Tuning a minibinder against a DUF3168 domain-containing protein

The target, a DUF3168 domain-containing protein from Actinomycetes, has the sequence: MTAREDIAAAASTVTGLKVTPYYRQNLTAGNGFVRFGERTRPSNGFGWLDTWEIWIASPADIEAAEKWIEANQDALLAALDPAEMLVTSLTPSELVLGSVNTPGIVVRGVRGA

The starting design, a minibinder of 77 residues, has the sequence: SREIVDAAADAIDNLGKRVLEIALDSGSQIFNLADVARMDLDASGVLTLTRRDGKSIRIQLSARDELAVRRELRRRA

Computed backbone of the complex, before any changes:
């Protein structure tokens, strides 16, 4: 499986989350997709690092979104075990999906290339 | 032998995907383990990482990072 497919599968093991390996529209809370961020050469000279992003829609209400994040973030981080993706941030974000802005989170992490 | 087979499978599937995060004075650095030909950890907690091209670096580890590296060394054995 590709890195993208591995990450999507790992994130989807969390109850209530459905993450596809590629962009999709019509996200409801818990639905998301994987996006390639960048490939970089670290200054230590050891190989290449790929940054991957997981975009996941949250509930629209601010209080509900914060509760949802707190309820799911530990399970999601555990599911993305460093072997699959070393998570560097989980950030509430407004997801721009075509002409619609959808509240959610962006999880960023690093894998070796 | 079962543990050896499991470690080899991890090495094939995960070594090129795995990273090692080490705390340095300037902040954390992330090393892509696919480019590591050797890891040597001495009794003083000094880690030597050797690239496939033979170049190496030496890193004094914290106690926490030393534990993480010993786990990775067991995986590569």
């Amino acid at each position: 499986m590709t890195a993208r497919e591995d990450i999507a599968a790992a994130a989807s093991t969390v109850t209530g989350l459905k993450v596809t390996p590629y962009y999709r529209q019509n996200l409801t809370a818990g639905n998301g997709f994987v996006r390639f961020g960048e490939r970089t050469r670290p200054s230590n000279g050891f190989g290449w690092l790929d940054t991957w992003e997981i975009w996941i829609a949250s509930p629209a209400d601010i209080e509900a979104a914060e509760k949802w994040i707190e309820a799911n973030q530990d399970a999601l981080l555990a599911a993305l075990d460093p072997a699959e993706m070393l998570v560097t941030s989980l950030t509430p974000s407004e997801l721009v999906l075509g002409s619609v802005n959808t509240p959610g989170i962006v999880v960023r992490g690093v894998r070796g290339a | 032998s079962r543990e050896i087979v499991d470690a080899a499978a991890d090495a094939i599937d995960n070594l090129g995907k795995r990273v090692l995060e080490i705390a340095l004075d300037s902040g954390s650095q992330i090393f892509n383990l696919a480019d590591v030909a050797r890891m040597d950890l001495d009794a003083s907690g000094v880690l030597t990482l050797t690239r496939r091209d033979g170049k190496s670096i030496r890193i004094q580890l914290s106690a926490r990072d030393e534990l993480a590296v010993r786990r990775e060394l067991r995986r590569r054995a």

The site comprises two target loops, P42 to G47 and P82 to E84, together with the strand residues W48, L49, L86 and V110 to A113. Both chains have a leucine at position 49.

All structures and outcomes described here are predictions from a structural model, and none has been verified by experiment. Each step makes two mutations in the binder and compares the result with the reference, the best design up to that point.

1. The first step combines I30P and N32S. Binder I30 packs against target L49 and L86 and makes a backbone hydrogen bond to N44, while binder N32 bonds to the backbone of target W48 and touches G112. Relative to the reference, the pair is predicted to disfavor complex formation. The model cannot place the variant reliably. Proline lacks a backbone NH and fits strands poorly, which makes it a plausible cause, although the two effects cannot be separated.

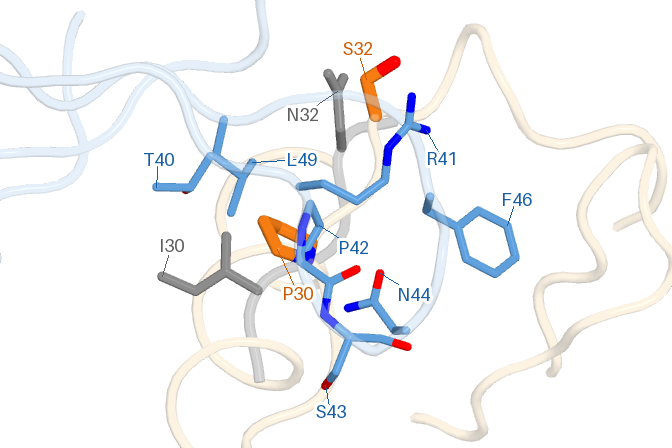
I30P and N32S, overlaid on the earlier pose near target N44, F46 and L49, with old side chains gray, new ones orange and target residues blue. Here and below, any dashes link polar atoms that lie close in one sampled model; only those that persist from model to model count as bonds in the text.

2. Next come K17Y and E21Q. Binder K17, in a loop, makes a backbone-to-backbone hydrogen bond with target G112, and E21 rests on target L86. Predicted engagement is comparable to that of the reference, which is retained. Y17 keeps that bond, adds one to the backbone of A83 and packs on A83, E84 and R111, while Q21 still meets L86. Additional contacts need not bring a net gain.

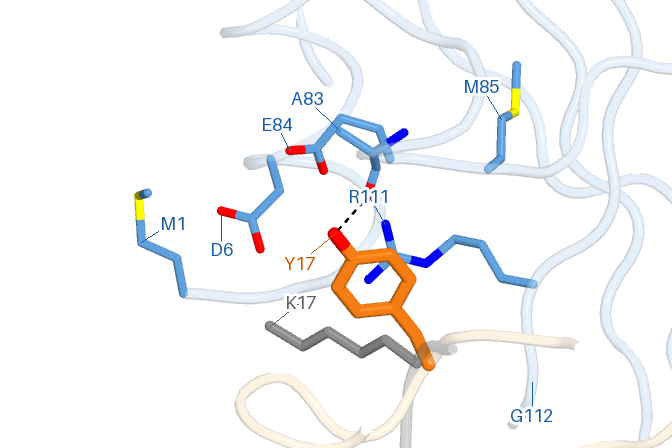
K17Y beside target A83, E84, R111 and G112.

3. I30M is paired with V36I. Binder I30 lies against target L49 and L86, and V36 against target F46. According to the model, these mutations likely diminish binding. No dependable pose emerges. Both keep their hydrophobic character, so shape may be the difficulty: methionine loses the β-branch that suits a strand, and isoleucine needs more room than valine.

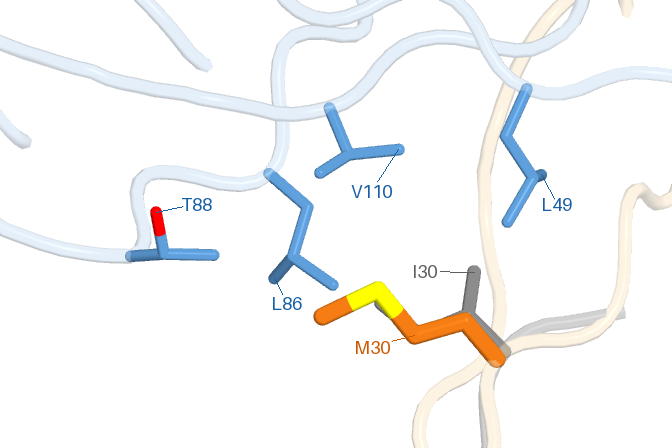
I30M near target L49, L86 and V110.

4. E21W and I30V alter two binder strand residues that both touch target L86. The variant is predicted to bind much worse than the reference. Its position on the target is uncertain. Tryptophan may crowd the surface around L86, or valine may be too short to span the two target leucines.

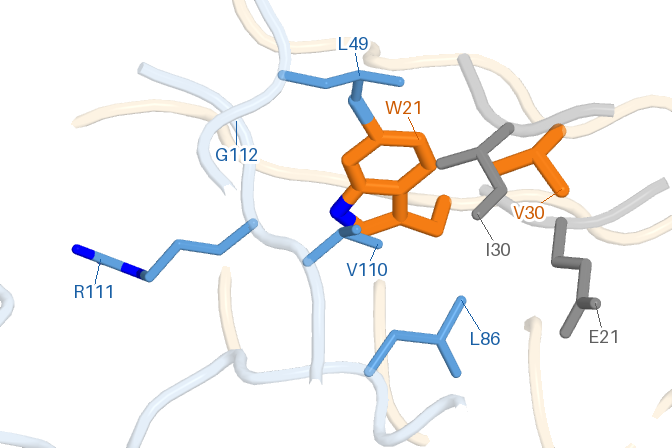
E21W and I30V around target L49, L86 and R111.

5. K17L and R18M replace neighboring basic residues in a binder loop. K17 bonds to target G112 through its backbone, and R18 only grazes A83. In the model, the mutations seem to disfavor complex formation. The binding geometry is unresolved. Losing both positive charges near the acidic target residue E84 could be responsible, since the variant with Y17, which kept R18, fared as well as the reference.

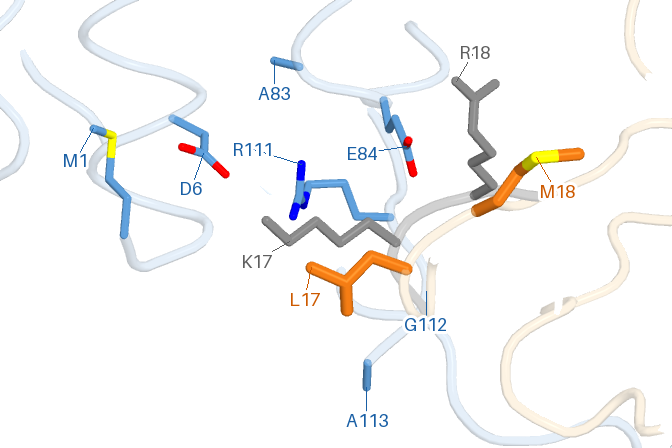
K17L and R18M near target A83, E84 and R111.

6. This step tests V19A and N32D. Binder V19 packs on target L86 and R111, and N32 hydrogen-bonds to the W48 backbone. Computed engagement falls far below that of the reference. The model offers no trustworthy arrangement. Alanine gives up much of valine's packing surface, while aspartate adds a charge and cannot donate a side-chain hydrogen bond as asparagine does. Either could matter.

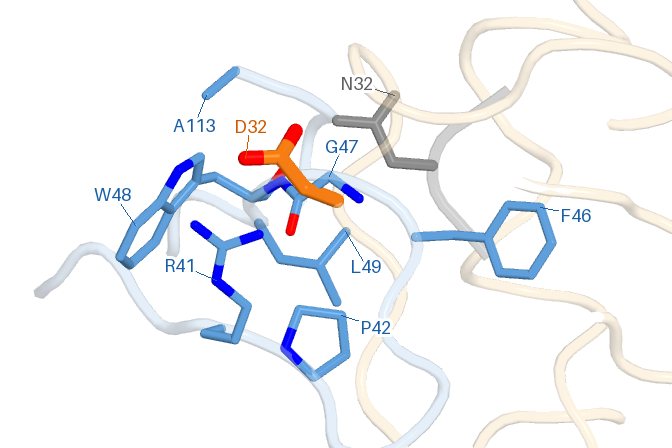
N32D, overlaid on the earlier pose beside target G47, W48 and A113.

7. R18H is combined with N32S. Binder R18 makes only glancing contact with target A83, and N32 meets W48 and G112. The model indicates that the pair greatly enhances binding, and the variant becomes the reference. H18 packs on target E84 and R111 and hydrogen-bonds to R111. S32 packs on G47 and G112 and bonds to the backbone of A113 instead of W48. Elsewhere, binder N14 gains contact with P82 and L86, and K17 reaches A83 while losing its bond to G112. A largely neutral histidine probably suits target R111 better than another arginine would, and the small serine may allow a closer approach. Neither can be credited alone, but N32S now looks less likely to have caused the loss in step 1.

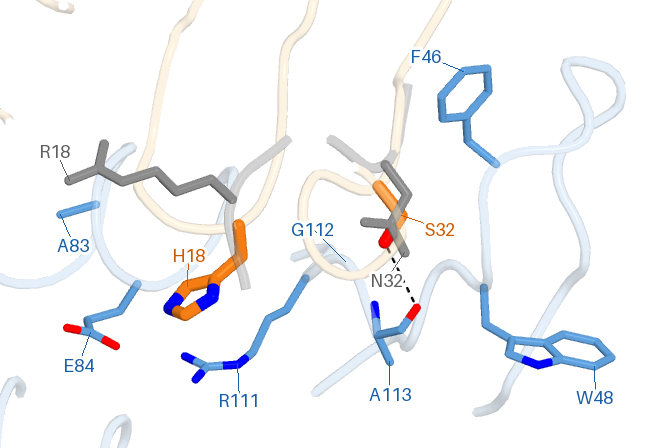
R18H and N32S among target E84, R111, G112 and A113.

8. F31H and D35A are made on this new background. Binder F31 packs on target N44 and F46, while D35 touches F46 and G47 and bonds to the G47 backbone. The variant is expected to bind far worse than the reference. It cannot be docked with confidence. Histidine is a smaller, more polar partner for F46, and alanine has no side-chain group for hydrogen bonding, so both could loosen the hold on this loop.

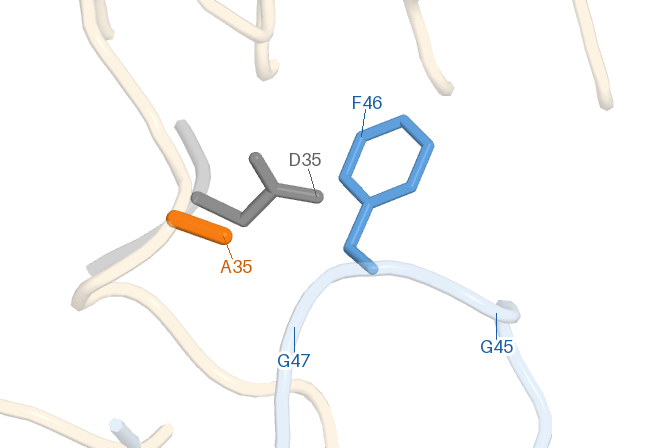
D35A next to target G45, F46 and G47.

9. E21Q returns, now with R51K. Binder E21 lies on target L86, and R51 packs on F46 and hydrogen-bonds to the G45 backbone. Modelled complex formation seems essentially unaffected, and the reference stands. Q21 and K51 reproduce these contacts. Lysine, like arginine, offers an aliphatic stem for the ring and a donor for the backbone carbonyl. With step 2, this also suggests that the charge on E21 is dispensable.

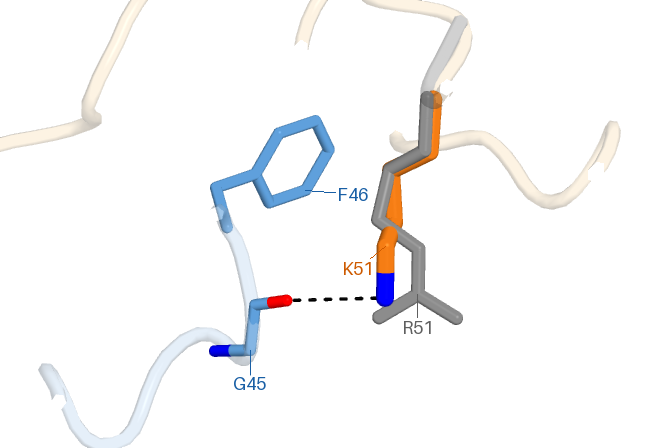
R51K beside target G45 and F46.

10. V36G and L49M change two binder residues that pack on target F46. The predicted effect on engagement is a large reduction. No reliable complex is obtained. Glycine removes a side chain and loosens its loop, while methionine is more flexible than leucine, so the pocket around F46 may lose its shape.

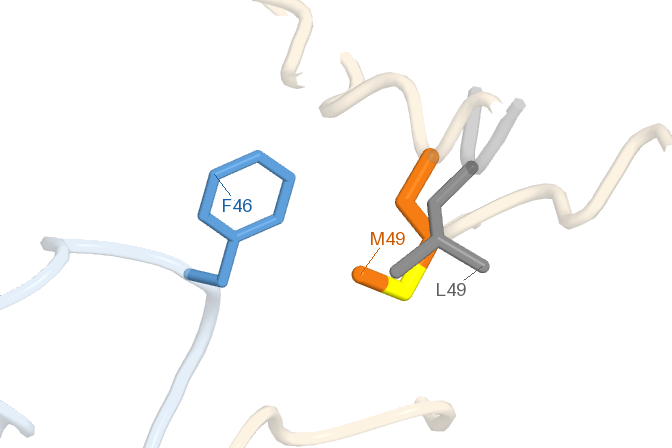
Binder L49M against target F46.

11. The next mutations are N14L and V19I. Binder N14 sits against target P82 and L86, and V19 against R111. By the model's estimate, they sharply diminish binding. The variant's placement is doubtful. The extra methyl group at 19 may not fit, or position 14 may prefer a polar amide despite its nonpolar neighbors.

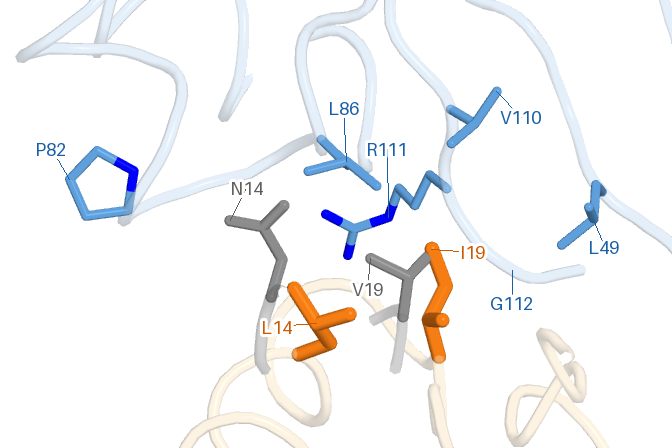
N14L and V19I near target P82, L86 and R111.

12. L49Y and R51P fall in the same binder strand. Both original residues touch target F46, and R51 also bonds to the G45 backbone. Predicted binding is much worse than for the reference. The model settles on no convincing pose. Proline removes the side-chain donor and may distort the strand, while tyrosine could occupy space that F46 needs.

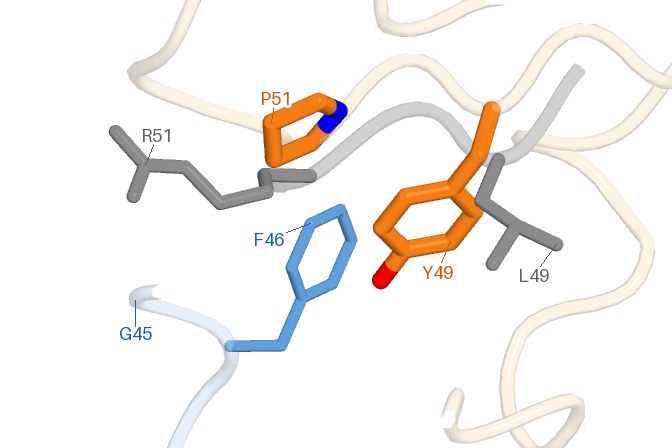
Binder L49Y and R51P, overlaid on the earlier pose by target G45 and F46.

13. N14V accompanies R51Y. Binder N14 contacts target P82 and L86, and R51 contacts G45 and F46. Relative to the reference, the pair is predicted to disfavor complex formation strongly. V14 keeps both contacts, and Y51 packs on F46 but loses the G45 bond. Binder K55 now touches F46, yet Q29 loses its bond to N44, F31 leaves F46 and D35 no longer packs on G47. This suggests that the rigid ring disturbs the fit around the target loop, though V14 may contribute.

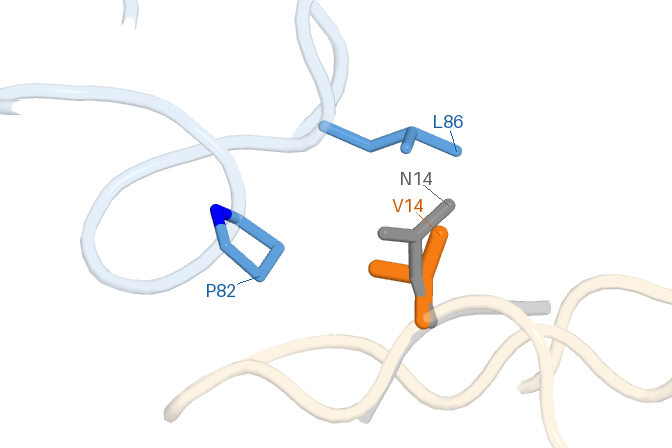
N14V beside target P82 and L86.

14. N14L is tried with I57V. Binder N14 touches target P82 and L86, and I57, in a strand, packs on F46. Modelled engagement is reduced relative to the reference. Both new residues keep the same partners, so the contacts do not explain the decline. Valine may cover F46 less fully, and every variant with a hydrophobic residue at 14 has fared worse, though always with a second mutation.

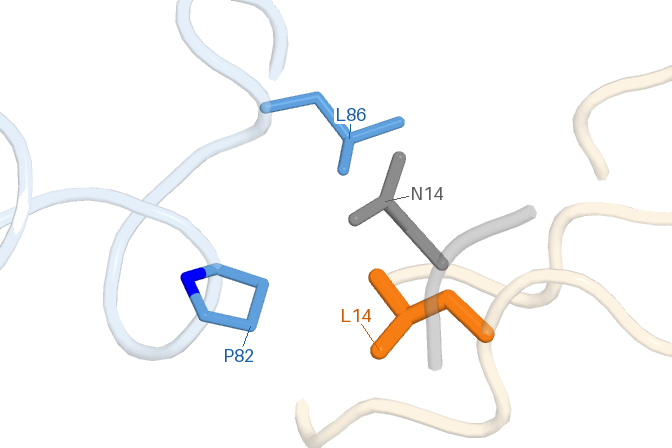
N14L against target P82 and L86.

15. L15W and I57F introduce two aromatic residues. Binder L15 just brushes target P82, and I57 packs on F46. The model suggests that the pair likely enhances binding, and this variant becomes the reference. W15 remains at the fringe of P82 and F57 packs on F46, so the partners are unchanged. A broader, ring-to-ring contact with F46 is a reasonable inference, consistent with the decline seen with valine, but a contribution from W15 cannot be excluded.

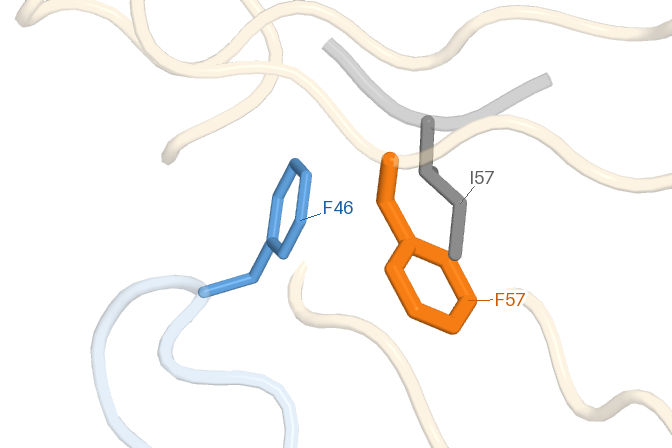
I57F against target F46.

16. K17L is combined with E21K. In the present reference, binder K17 forms a salt bridge with target E84, packs on A83 and makes a backbone bond to it, while E21 scarcely reaches L86. The variant is computed to bind far worse. Its orientation is not reliably determined. Leucine cannot form the salt bridge, and it also appeared in the weaker variant of step 5. The charge reversal at 21 may add to the cost.

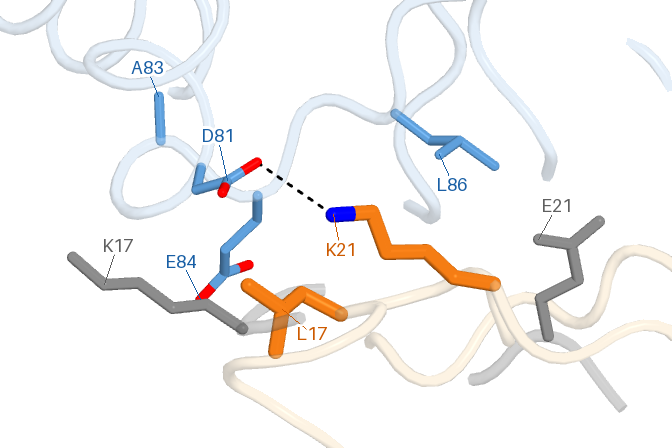
K17L and E21K near target A83, E84 and L86.

17. H18N is paired with S32N. Binder H18 packs on target E84 and R111 and bonds to R111, while S32 touches G112 and bonds to the A113 backbone. The mutations are predicted to disfavor complex formation by a wide margin. N18 touches only G112, and N32 returns to the W48 backbone. Binder K17 still touches E84 but loses the salt bridge and its packing on A83, and A34 parts from A113. Positions 18 and 32 apparently help to seat their neighbors, although their separate roles remain unresolved.

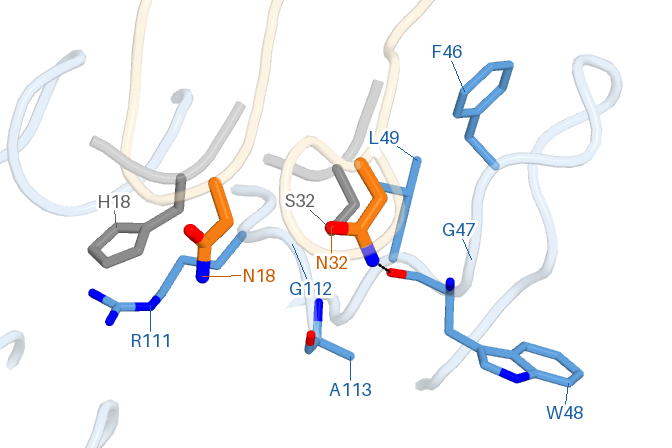
H18N and S32N near target W48, R111, G112 and A113.

The best design is that of step 15, which carries L15W, R18H, N32S and I57F. Its interface is modelled with confidence, and it is predicted to bind far better than the starting design.

Its sequence is: SREIVDAAADAIDNWGKHVLEIALDSGSQIFSLADVARMDLDASGVLTLTRRDGKSFRIQLSARDELAVRRELRRRA

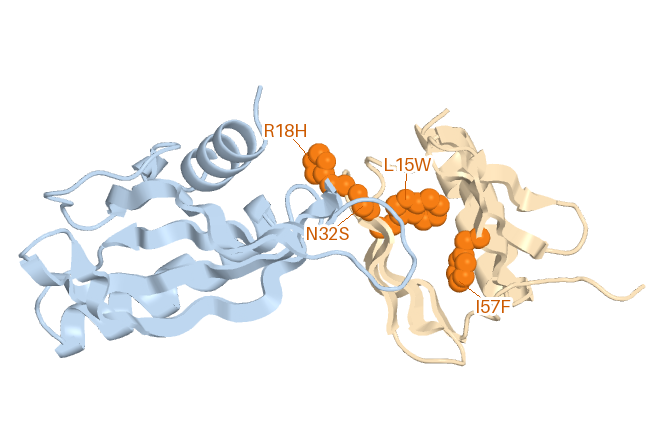
The final complex, with the target pale blue, the binder pale orange and the mutated side chains as orange spheres.

The predictions favor a binder that encloses target F46 with F31, V36, L49 and an aromatic residue at 57. Polar groups secure the same target loop: binder Q29 bonds to N44, D35 to G47, and a long, flexible donor at 51, arginine or lysine, to G45. Isoleucine at 30 links this loop to target L49 and L86.

Across the rest of the site, the model favors histidine at 18 and valine at 19 against target R111, lysine at 17 opposite E84, and a small serine at 32 beside G112 and A113. Asparagine is preferred at 14, against P82 and L86. Position 21 accepts glutamate or glutamine, and the tryptophan at 15 has no clear interface role.

The predictions argue against proline in the contacting strands, smaller side chains around F46, tyrosine at 51, leucine at 17, aliphatic residues at 14, and even modest changes at 19 or 30. Because every mutation was tested with a partner, these preferences are inferences from pairs.